The starting design is a 123-residue nanobody that sits against a helical face of a TIGR00153 family protein from Chromatiaceae. Its CDR3 loop makes most of the contacts, with CDR1, CDR2 and a little of the framework alongside. Every structure and binding effect described here is inferred by computation, not observed in an experiment.

Target sequence: MKSTNPIGALFGRSPFKPMQEHMRFVNDCVAQTPLLFEALIAGDPDSLETIKTTIFAWEDRANGLKHQIRLHLPRSLFMPVDRRDLLDLLDRQDAIADTAKDIASLLVQREIPVPLDLRDDLRALVLSCTAACAQAMAVIDELDELIETGFQGAEATRVEQMVEELDRRGRAADALGMALARSLFRQEDRMDPVTVIVWHQLIQWVGNLADGAEKVGDHLLPLIAR

Starting nanobody: QVQLQESGGGLVQPGGSLRLSCAASGDTSSIHEVGWYRQAPGHQRELVAVKLIYGGPDYTESVKGRFTISRDNARKMVYLQMNSLKPEDTAVYYCNADSLYYYGPSLRLYKYWGQGTQVTVSS

Computed backbone of the complex, before any changes:
């Protein structure tokens, strides 16, 4: 048997198949972040290093697939969607894994104490941001059905509602991030100033996981509207 | 697995009150968020109220100030207190729980629903 369509093998029967696989790698990367923060809270540097290595491996897989998609996508210009819109979506998906990598890198390079009274707020923020990423994956999983319906009708409406839910999850994560930052600010006099600065960066990067998930949904909407 | 059972629906006059209850059972430790949704005939299911396990409640604009979501962790109950009811609030109300599970290296979000309870506000 001969393969007569190498681009078709990469994309299968759906032009979104590689995008879905990429988002799956990204979500597997992000899924490690709750474990990473539990290791941080437990003060377990061996677990931190192991989980960081796993995050880096998933980010590397996502980056490799992104490269393959960018190399082969221009050659399949007869797709049902604008090439630029797909590449923008890909970039938004990949940024999530990059953020997870940055978080893991920070936590293994600098020992960051987690005050007892911040631990539950931190857990809540991390889980909320990770849930937003899982919702983004669920949205991307619908791309096959969207293609079959021509990006119209009940499936388009369902996906729009899923994106609205993703936006709500992003706002919930923002509220948790602001609450955690406020708690940090109220006790900053009891903390080393460098540690406060590092905590501020960490809160922002964790929140960026949810922001990234929200942007994935936002970049999907132009595909539906066209 | 999480199982949800609503109760407390019924017929009420405009301006009246009802309290919906939702009993949760099964693997409740995985629940990340609880909420109430409603679906009127011919309409899509819409969010009414949501509460993160570690956060404050949020409400759709049309019910703010009238409805209150609350939890009793010890009894594994979720409540929706509905005051100043309007005919527009007539719907089937569904209790919802969202759970996060690790499945191998993946984290998955599962949505659990009750069977619904009818609320009718008759003018």
């Amino acid at each position: 048997m001969k393969s007569t369509n190498p681009i078709g093998a990469l994309f299968g029967r759906s032009p979104f198949k590689p995008m879905q696989e990429h988002m799956r790698f990204v979500n597997d990367c992000v899924a490690q972040t709750p474990l990473l923060f539990e290791a941080l809270i437990a003060g377990d540097p061996d677990s931190l290093e192991t989980i960081k290595t796993t995050i880096f491996a998933w980010e590397d897989r996502a980056n490799g697939l992104k490269h393959q998609i960018r190399l082969h996508l221009p050659r399949s210009l007869f797709m049902p969607v604008d090439r630029r819109d797909l590449l923008d979506l890909l970039d938004r998906q990949d940024a999530i894994a990059d953020t997870a990598k940055d978080i893991a890198s920070l936590l293994v390079q600098r020992e960051i104490p987690v005050p007892l009274d911040l631990r539950d707020d931190l857990r809540a923020l991390v889980l909320s941001c990770t849930a937003a990423c899982a919702q983004a994956m669920a949205v991307i999983d619908e791309l096959d059905e969207l293609i079959e319906t021509g990006f119209q009708g009940a499936e388009a409406t369902r996906v729009e509602q899923m994106v609205e839910e993703l936006d709500r999850r992003g706002r919930a994560a923002d509220a948790l991030g602001m609450a955690l930052a406020r708690s940090l600010f109220r006790q900053e006099d009891r903390m080393d100033p460098v540690t406060v600065i590092v905590w501020h960066q960490l809160i922002q990067w964790v929140g960026n996981l949810a922001d990234g998930a929200e942007k994935v949904g936002d970049h999907l909407l132009p595909l539906i509207a066209r | 697995q999480v199982q949800l059972q609503e109760s407390g629906g019924g017929l009420v006059q405009p301006g009246g009150s009802l309290r919906l209850s939702c009993a949760a059972s099964g693997d409740t430790s995985s629940i990340h968020e609880v909420g109430w949704y409603r679906q009127a005939p011919g309409h899509q299911r819409e969010l009414v109220a949501v509460k993160l396990i570690y956060g404050g409640p949020d409400y759709t604009e049309s019910v703010k100030g009238r409805f209150t979501i609350s939890r009793d962790n010890a009894r594994k109950m979720v409540y929706l207190q509905m005051n100043s009811l309007k005919p527009e609030d007539t719907a089937v109300y569904y209790c919802n729980a969202d759970s996060l599970y690790y499945y191998g290296p993946s984290l998955r979000l599962y949505k659990y629903w009750g069977q619904g309870t009818q609320v009718t506000v008759s003018s």

Numbering is sequential along each chain, with no antibody scheme. Each mutant is compared with the parent sequence, meaning the best design so far, and its swaps are always in the binder.

With valine in place of Tyr102 and tyrosine in place of Leu109, both in CDR3, the binder is predicted to bind less readily. Tyr102 lies against target Ala31 and Leu35 and hydrogen-bonds to the Ala31 backbone, while Leu109 only grazes the target around Gln135. The mutant has no reliable pose. Valine lacks tyrosine's reach and hydroxyl, but either swap could be responsible.

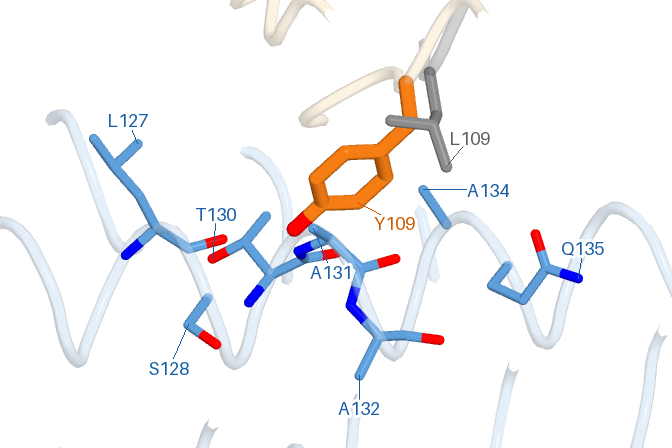
Tyrosine in place of Leu109, laid onto the parent's pose near target Ala131, Ala134 and Gln135, with the old side chain gray, the new one orange and the target blue. The close-ups each come from a single predicted structure, whose polar contacts are dashed; the discussion ignores those that don't recur across predictions.

Taken alone, valine in place of Pro105 may well weaken the predicted binding. This CDR3 proline rests on target Trp58, and the mutant cannot be placed with confidence. Proline both stacks well on aromatic rings and restrains a loop, so valine may give up both benefits.

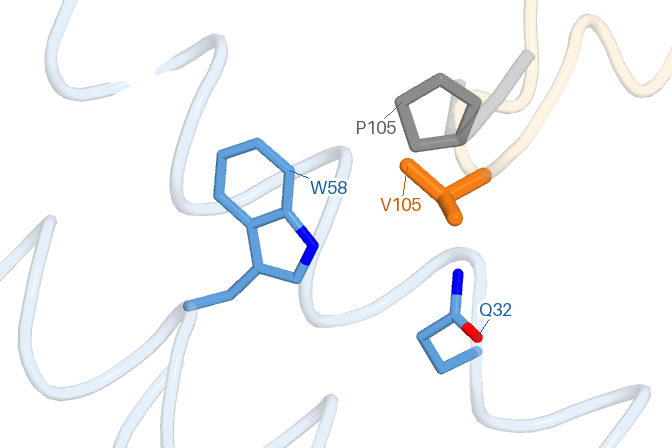
Valine in place of Pro105, with target Gln32 and Trp58.

With aspartate in place of Glu33 and aspartate in place of Leu109, the modelled interaction is undermined. Glu33, in CDR1, forms salt bridges with target Arg168 and Arg169, and the mutant's pose is uncertain. The shorter acid may not reach them, or a charge at 109 may be unwelcome near target Ala131 and Ala134.

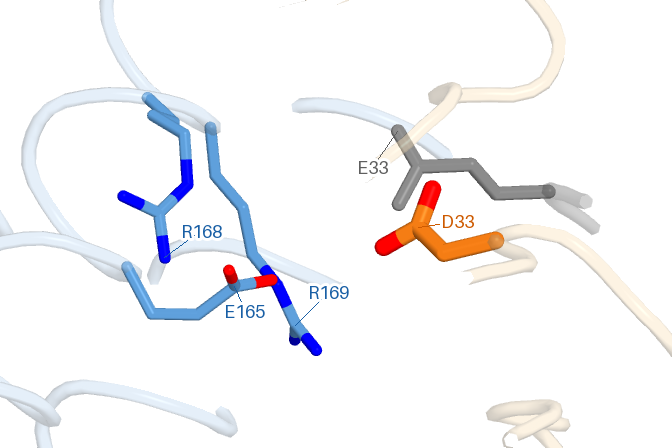
Aspartate in place of Glu33, with target Glu165, Arg168 and Arg169.

Against the parent sequence, glutamate in place of Leu100 is predicted to make a poorer binder. This CDR3 leucine covers target Ala131, and no dependable pose emerges without it. A likely reason is the cost of burying a charge against a nonpolar surface.

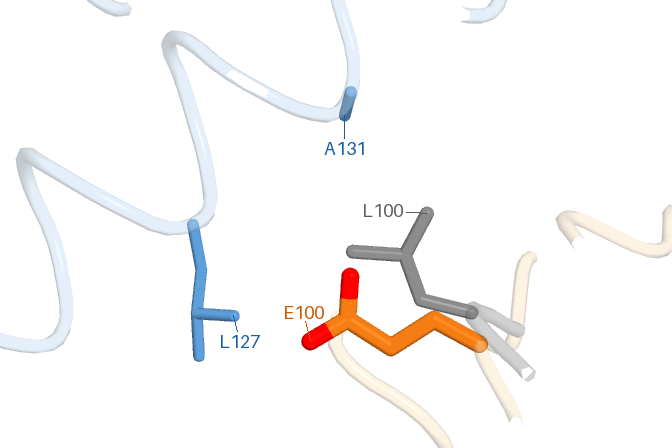
Glutamate in place of Leu100, laid onto the parent's pose near target Leu127 and Ala131.

Serine in place of His32, in CDR1, is probably neutral for predicted binding. The histidine only brushes target Ala131 and Arg169, and serine makes no consistent contact, so there seems little to lose. The starting design remains the parent sequence.

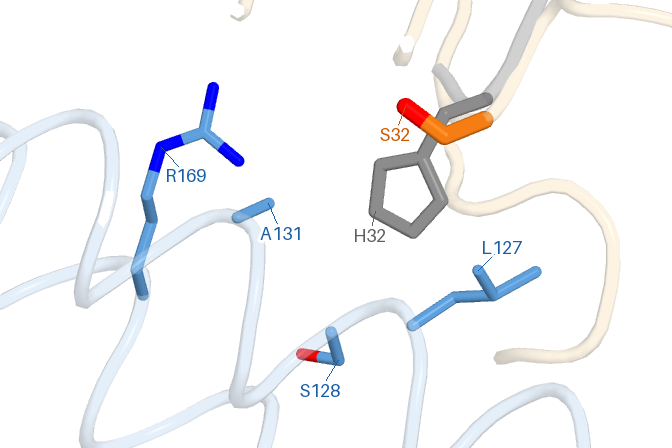
Serine in place of His32, with target Leu127, Ser128, Ala131 and Arg169.

It would seem that tyrosine in place of Lys111 leaves predicted affinity far higher. This CDR3 lysine forms a salt bridge with target Glu165, but also sits near the like charge of target Arg169. Tyrosine instead hydrogen-bonds to target Gln135 and Arg169, suggesting that a neutral polar group suits this patch of mixed charge. Elsewhere, binder Tyr54 gains contact with target Arg123 and Leu127, and binder Pro105 with target Asp28. This mutant becomes the parent sequence.

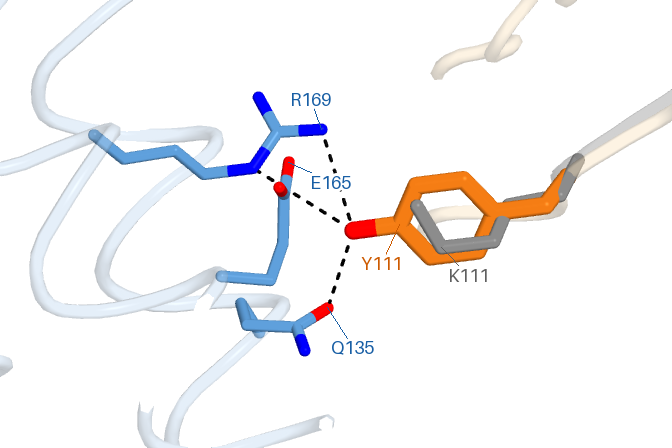
Tyrosine in place of Lys111, with target Gln135, Glu165 and Arg169.

Given lysine in place of Pro105 and tyrosine in place of Ser106, the binder is expected to bind far less readily. Lys105 makes a backbone hydrogen bond to target Gln32 but loses proline's contacts with target Asp28 and Trp58. Tyr106 leans on Asp28 without serine's hydrogen bond. Both losses may matter, and the first agrees with the valine result at 105.

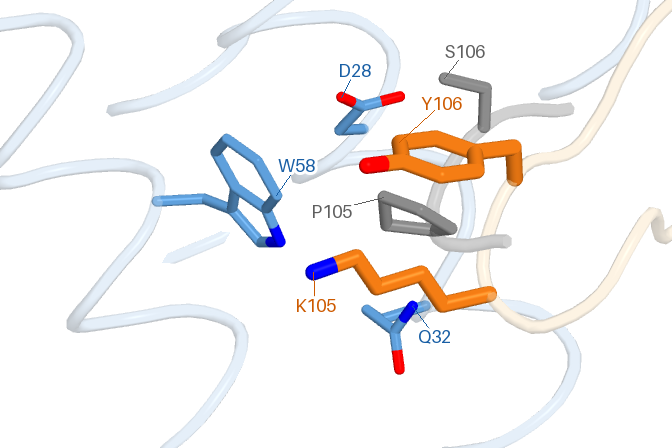
Lysine in place of Pro105 and tyrosine in place of Ser106, with target Asp28, Gln32 and Trp58.

Taken together, serine in place of Glu33 and phenylalanine in place of Tyr111 may well leave modelled binding far weaker. No trustworthy pose is found. Serine cannot form salt bridges with target Arg168 and Arg169, and phenylalanine lacks the hydroxyl to bond with target Gln135 and Arg169. The blame cannot be divided between them.

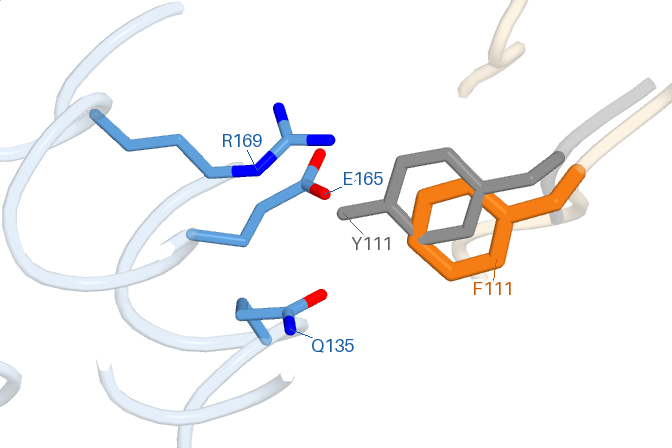
Phenylalanine in place of Tyr111, with target Gln135, Glu165 and Arg169.

With isoleucine in place of Gly55, in CDR2, the computed interaction is weakened. Glycine hardly meets target Ala124, whereas isoleucine reaches target Leu176. However, binder Tyr54 loses target Arg123 and Leu127, binder Pro105 loses target Asp28, and binder Arg108 comes near the like charge of target Arg24. The added bulk appears to shift the whole fit, costing more than the new contact earns.

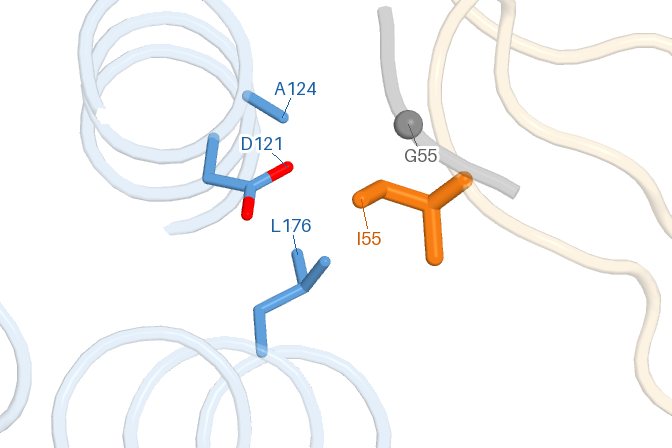
Isoleucine in place of Gly55, with target Asp121, Ala124 and Leu176.

Relative to the parent sequence, isoleucine in place of Leu52 with lysine in place of Tyr110 is predicted to make a better binder. In CDR2, Ile52 touches target Leu176 more lightly than leucine does, and in CDR3 neither residue at 110 keeps a steady contact. The contacts do not explain the gain, and neither swap can take the credit alone. Both are carried forward.

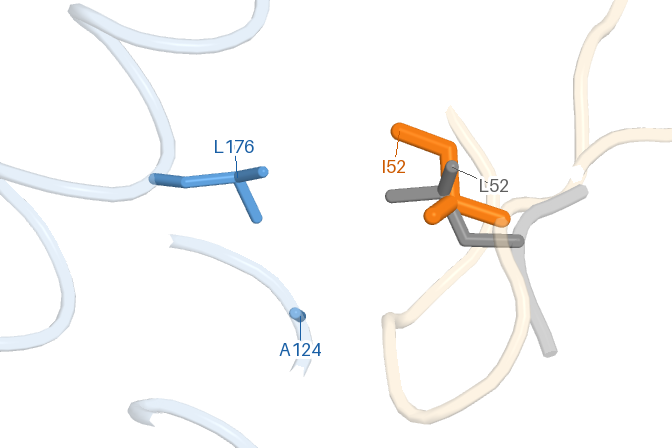
Isoleucine in place of Leu52, with target Ala124 and Leu176.

Isoleucine in place of Leu107 with phenylalanine in place of Tyr111 probably gives a worse binder, by prediction. Ile107 keeps the backbone hydrogen bond to target Asn27 and the contact with Ala31, and adds target Thr130. Phe111 loses tyrosine's hydrogen bonds and only skims target Gln135, Glu165 and Arg169. The missing hydroxyl is the likelier cause, though it is not tested alone.

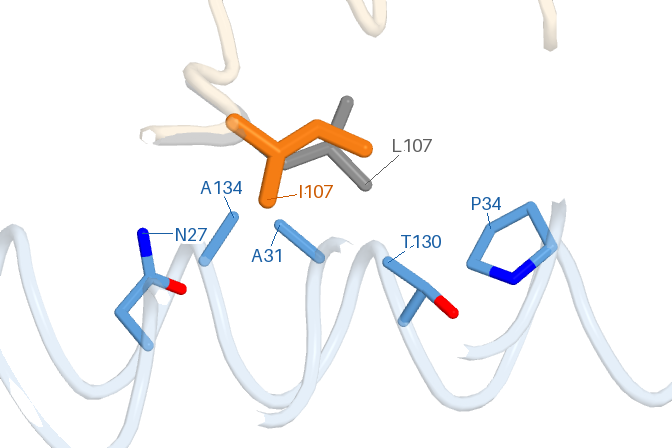
Isoleucine in place of Leu107, with target Asn27, Ala31, Pro34, Thr130 and Ala134.

Phenylalanine in place of His32 appears to leave computed affinity higher. The histidine by now rests on target Leu127, while phenylalanine settles on target Ala131. Binder Ile52 also beds against target Ala124, Ser128 and Leu176, although binder Leu47 loses target Arg168. Since serine here was neutral in an earlier parent, the gain plausibly comes from adding a nonpolar ring rather than from removing histidine. This mutant becomes the parent sequence.

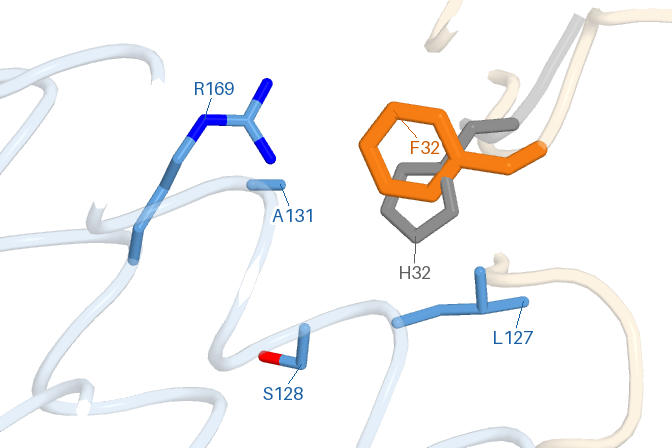
Phenylalanine in place of His32, with target Leu127, Ser128, Ala131 and Arg169.

Carrying phenylalanine in place of Tyr54, the binder is predicted to bind about as before. Both rings lie against target Asp120, Arg123 and Leu127, and phenylalanine adds Ala124. The ring seems to do the work here, with the hydroxyl dispensable. The parent sequence keeps its tyrosine.

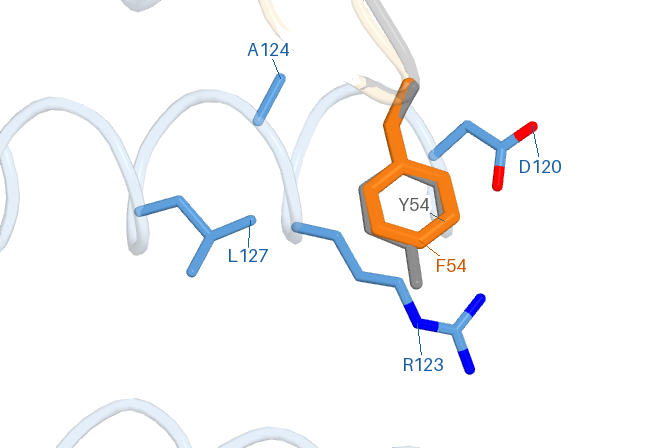
Phenylalanine in place of Tyr54, with target Asp120, Arg123, Ala124 and Leu127.

As a pair, arginine in place of Ser106 and phenylalanine in place of Tyr111 may well make predicted binding far less tight. Arg106 trades serine's hydrogen bond for a salt bridge with target Asp28, but approaches target Arg24, and binder Pro105 comes away from Asp28 and Trp58. Phe111 again loses the hydrogen bonds to target Gln135 and Arg169. The new salt bridge apparently cannot offset these combined costs.

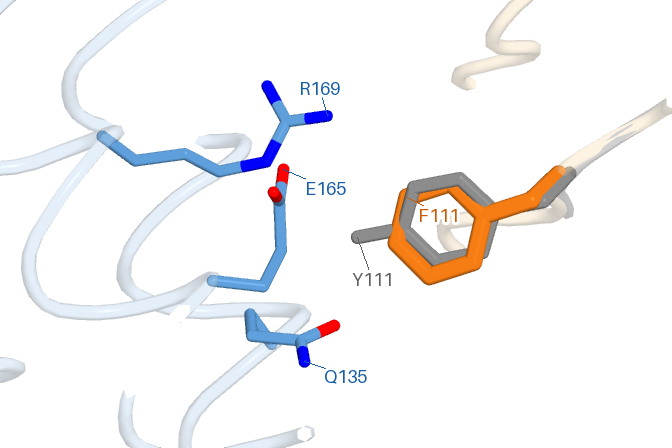
Phenylalanine in place of Tyr111, with target Gln135, Glu165 and Arg169.

With isoleucine in place of Tyr111, the modelled interaction suffers. Tyrosine hydrogen-bonds to target Gln135 and Arg169 and lies against Glu165, whereas isoleucine only grazes them. This lone swap shows that the tyrosine matters in the model, though it removes ring and hydroxyl together.

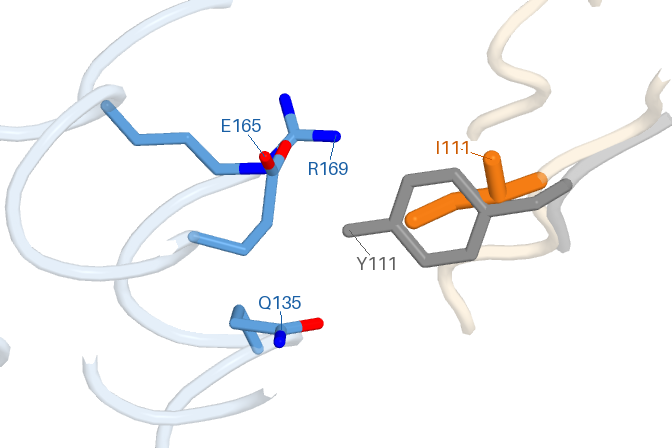
Isoleucine in place of Tyr111, with target Gln135, Glu165 and Arg169.

Against the parent sequence, threonine in place of Asp98 is predicted to leave binding essentially unchanged. This CDR3 aspartate forms a salt bridge with target Arg169 but sits near the like charge of target Glu165. Threonine gives up both, so the lost attraction and repulsion may roughly cancel, amid small contact shifts elsewhere. The swap is not kept.

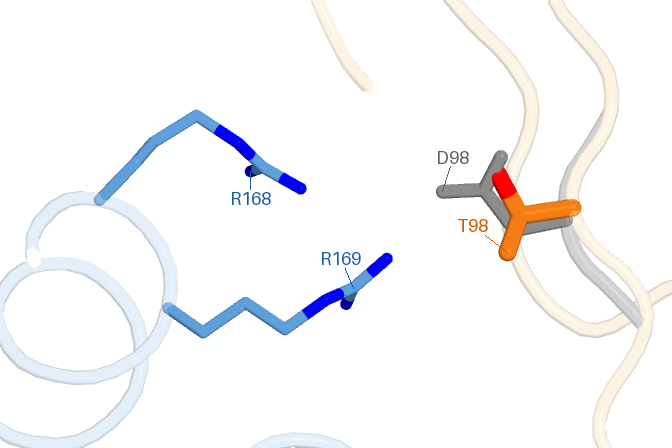
Threonine in place of Asp98, with target Arg168 and Arg169.

The best design overall carries Phe32, Ile52, Lys110 and Tyr111. It is predicted to bind far better than the start, with a confidently modelled interface.

Final nanobody: QVQLQESGGGLVQPGGSLRLSCAASGDTSSIFEVGWYRQAPGHQRELVAVKIIYGGPDYTESVKGRFTISRDNARKMVYLQMNSLKPEDTAVYYCNADSLYYYGPSLRLKYYWGQGTQVTVSS

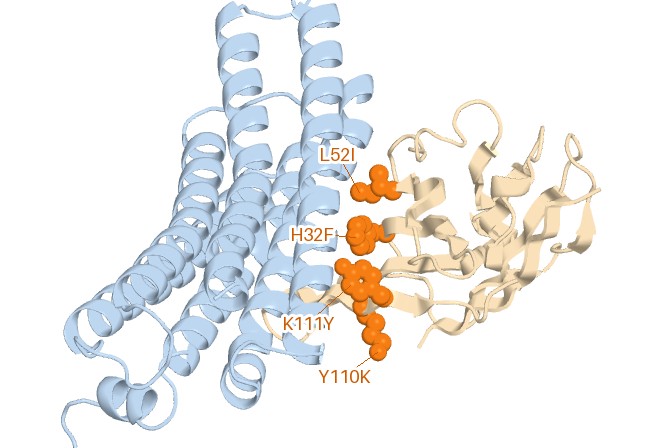
The final complex, with the target pale blue, the binder pale orange and the side chains that differ from the start as orange spheres.

For this target, the predictions favor a binder that covers the nonpolar helical surface and treats the charged patch beside it carefully. At binder position 111 they favor tyrosine, bonding to target Gln135 and Arg169, over lysine or isoleucine, and every mutant with phenylalanine there fares worse. Target Ala131 suits nonpolar partners, phenylalanine at binder 32 and leucine at 100. Binder 54 accepts either tested aromatic ring against target Arg123 and Leu127, with Ile52 nearby on target Leu176. Proline is favored at binder 105, on target Trp58.

Binder Glu33, Tyr102 and Ser106 also look worth keeping for their bonds to the target's Arg168 and Arg169, Ala31 backbone and Asp28 respectively, though each is only changed alongside another swap. The charge at binder 98 appears optional. The predictions discourage an acid at binder 100, bulk at 55 and, less certainly, large side chains at 106, and they suggest little reward for a salt bridge that brings a like charge close.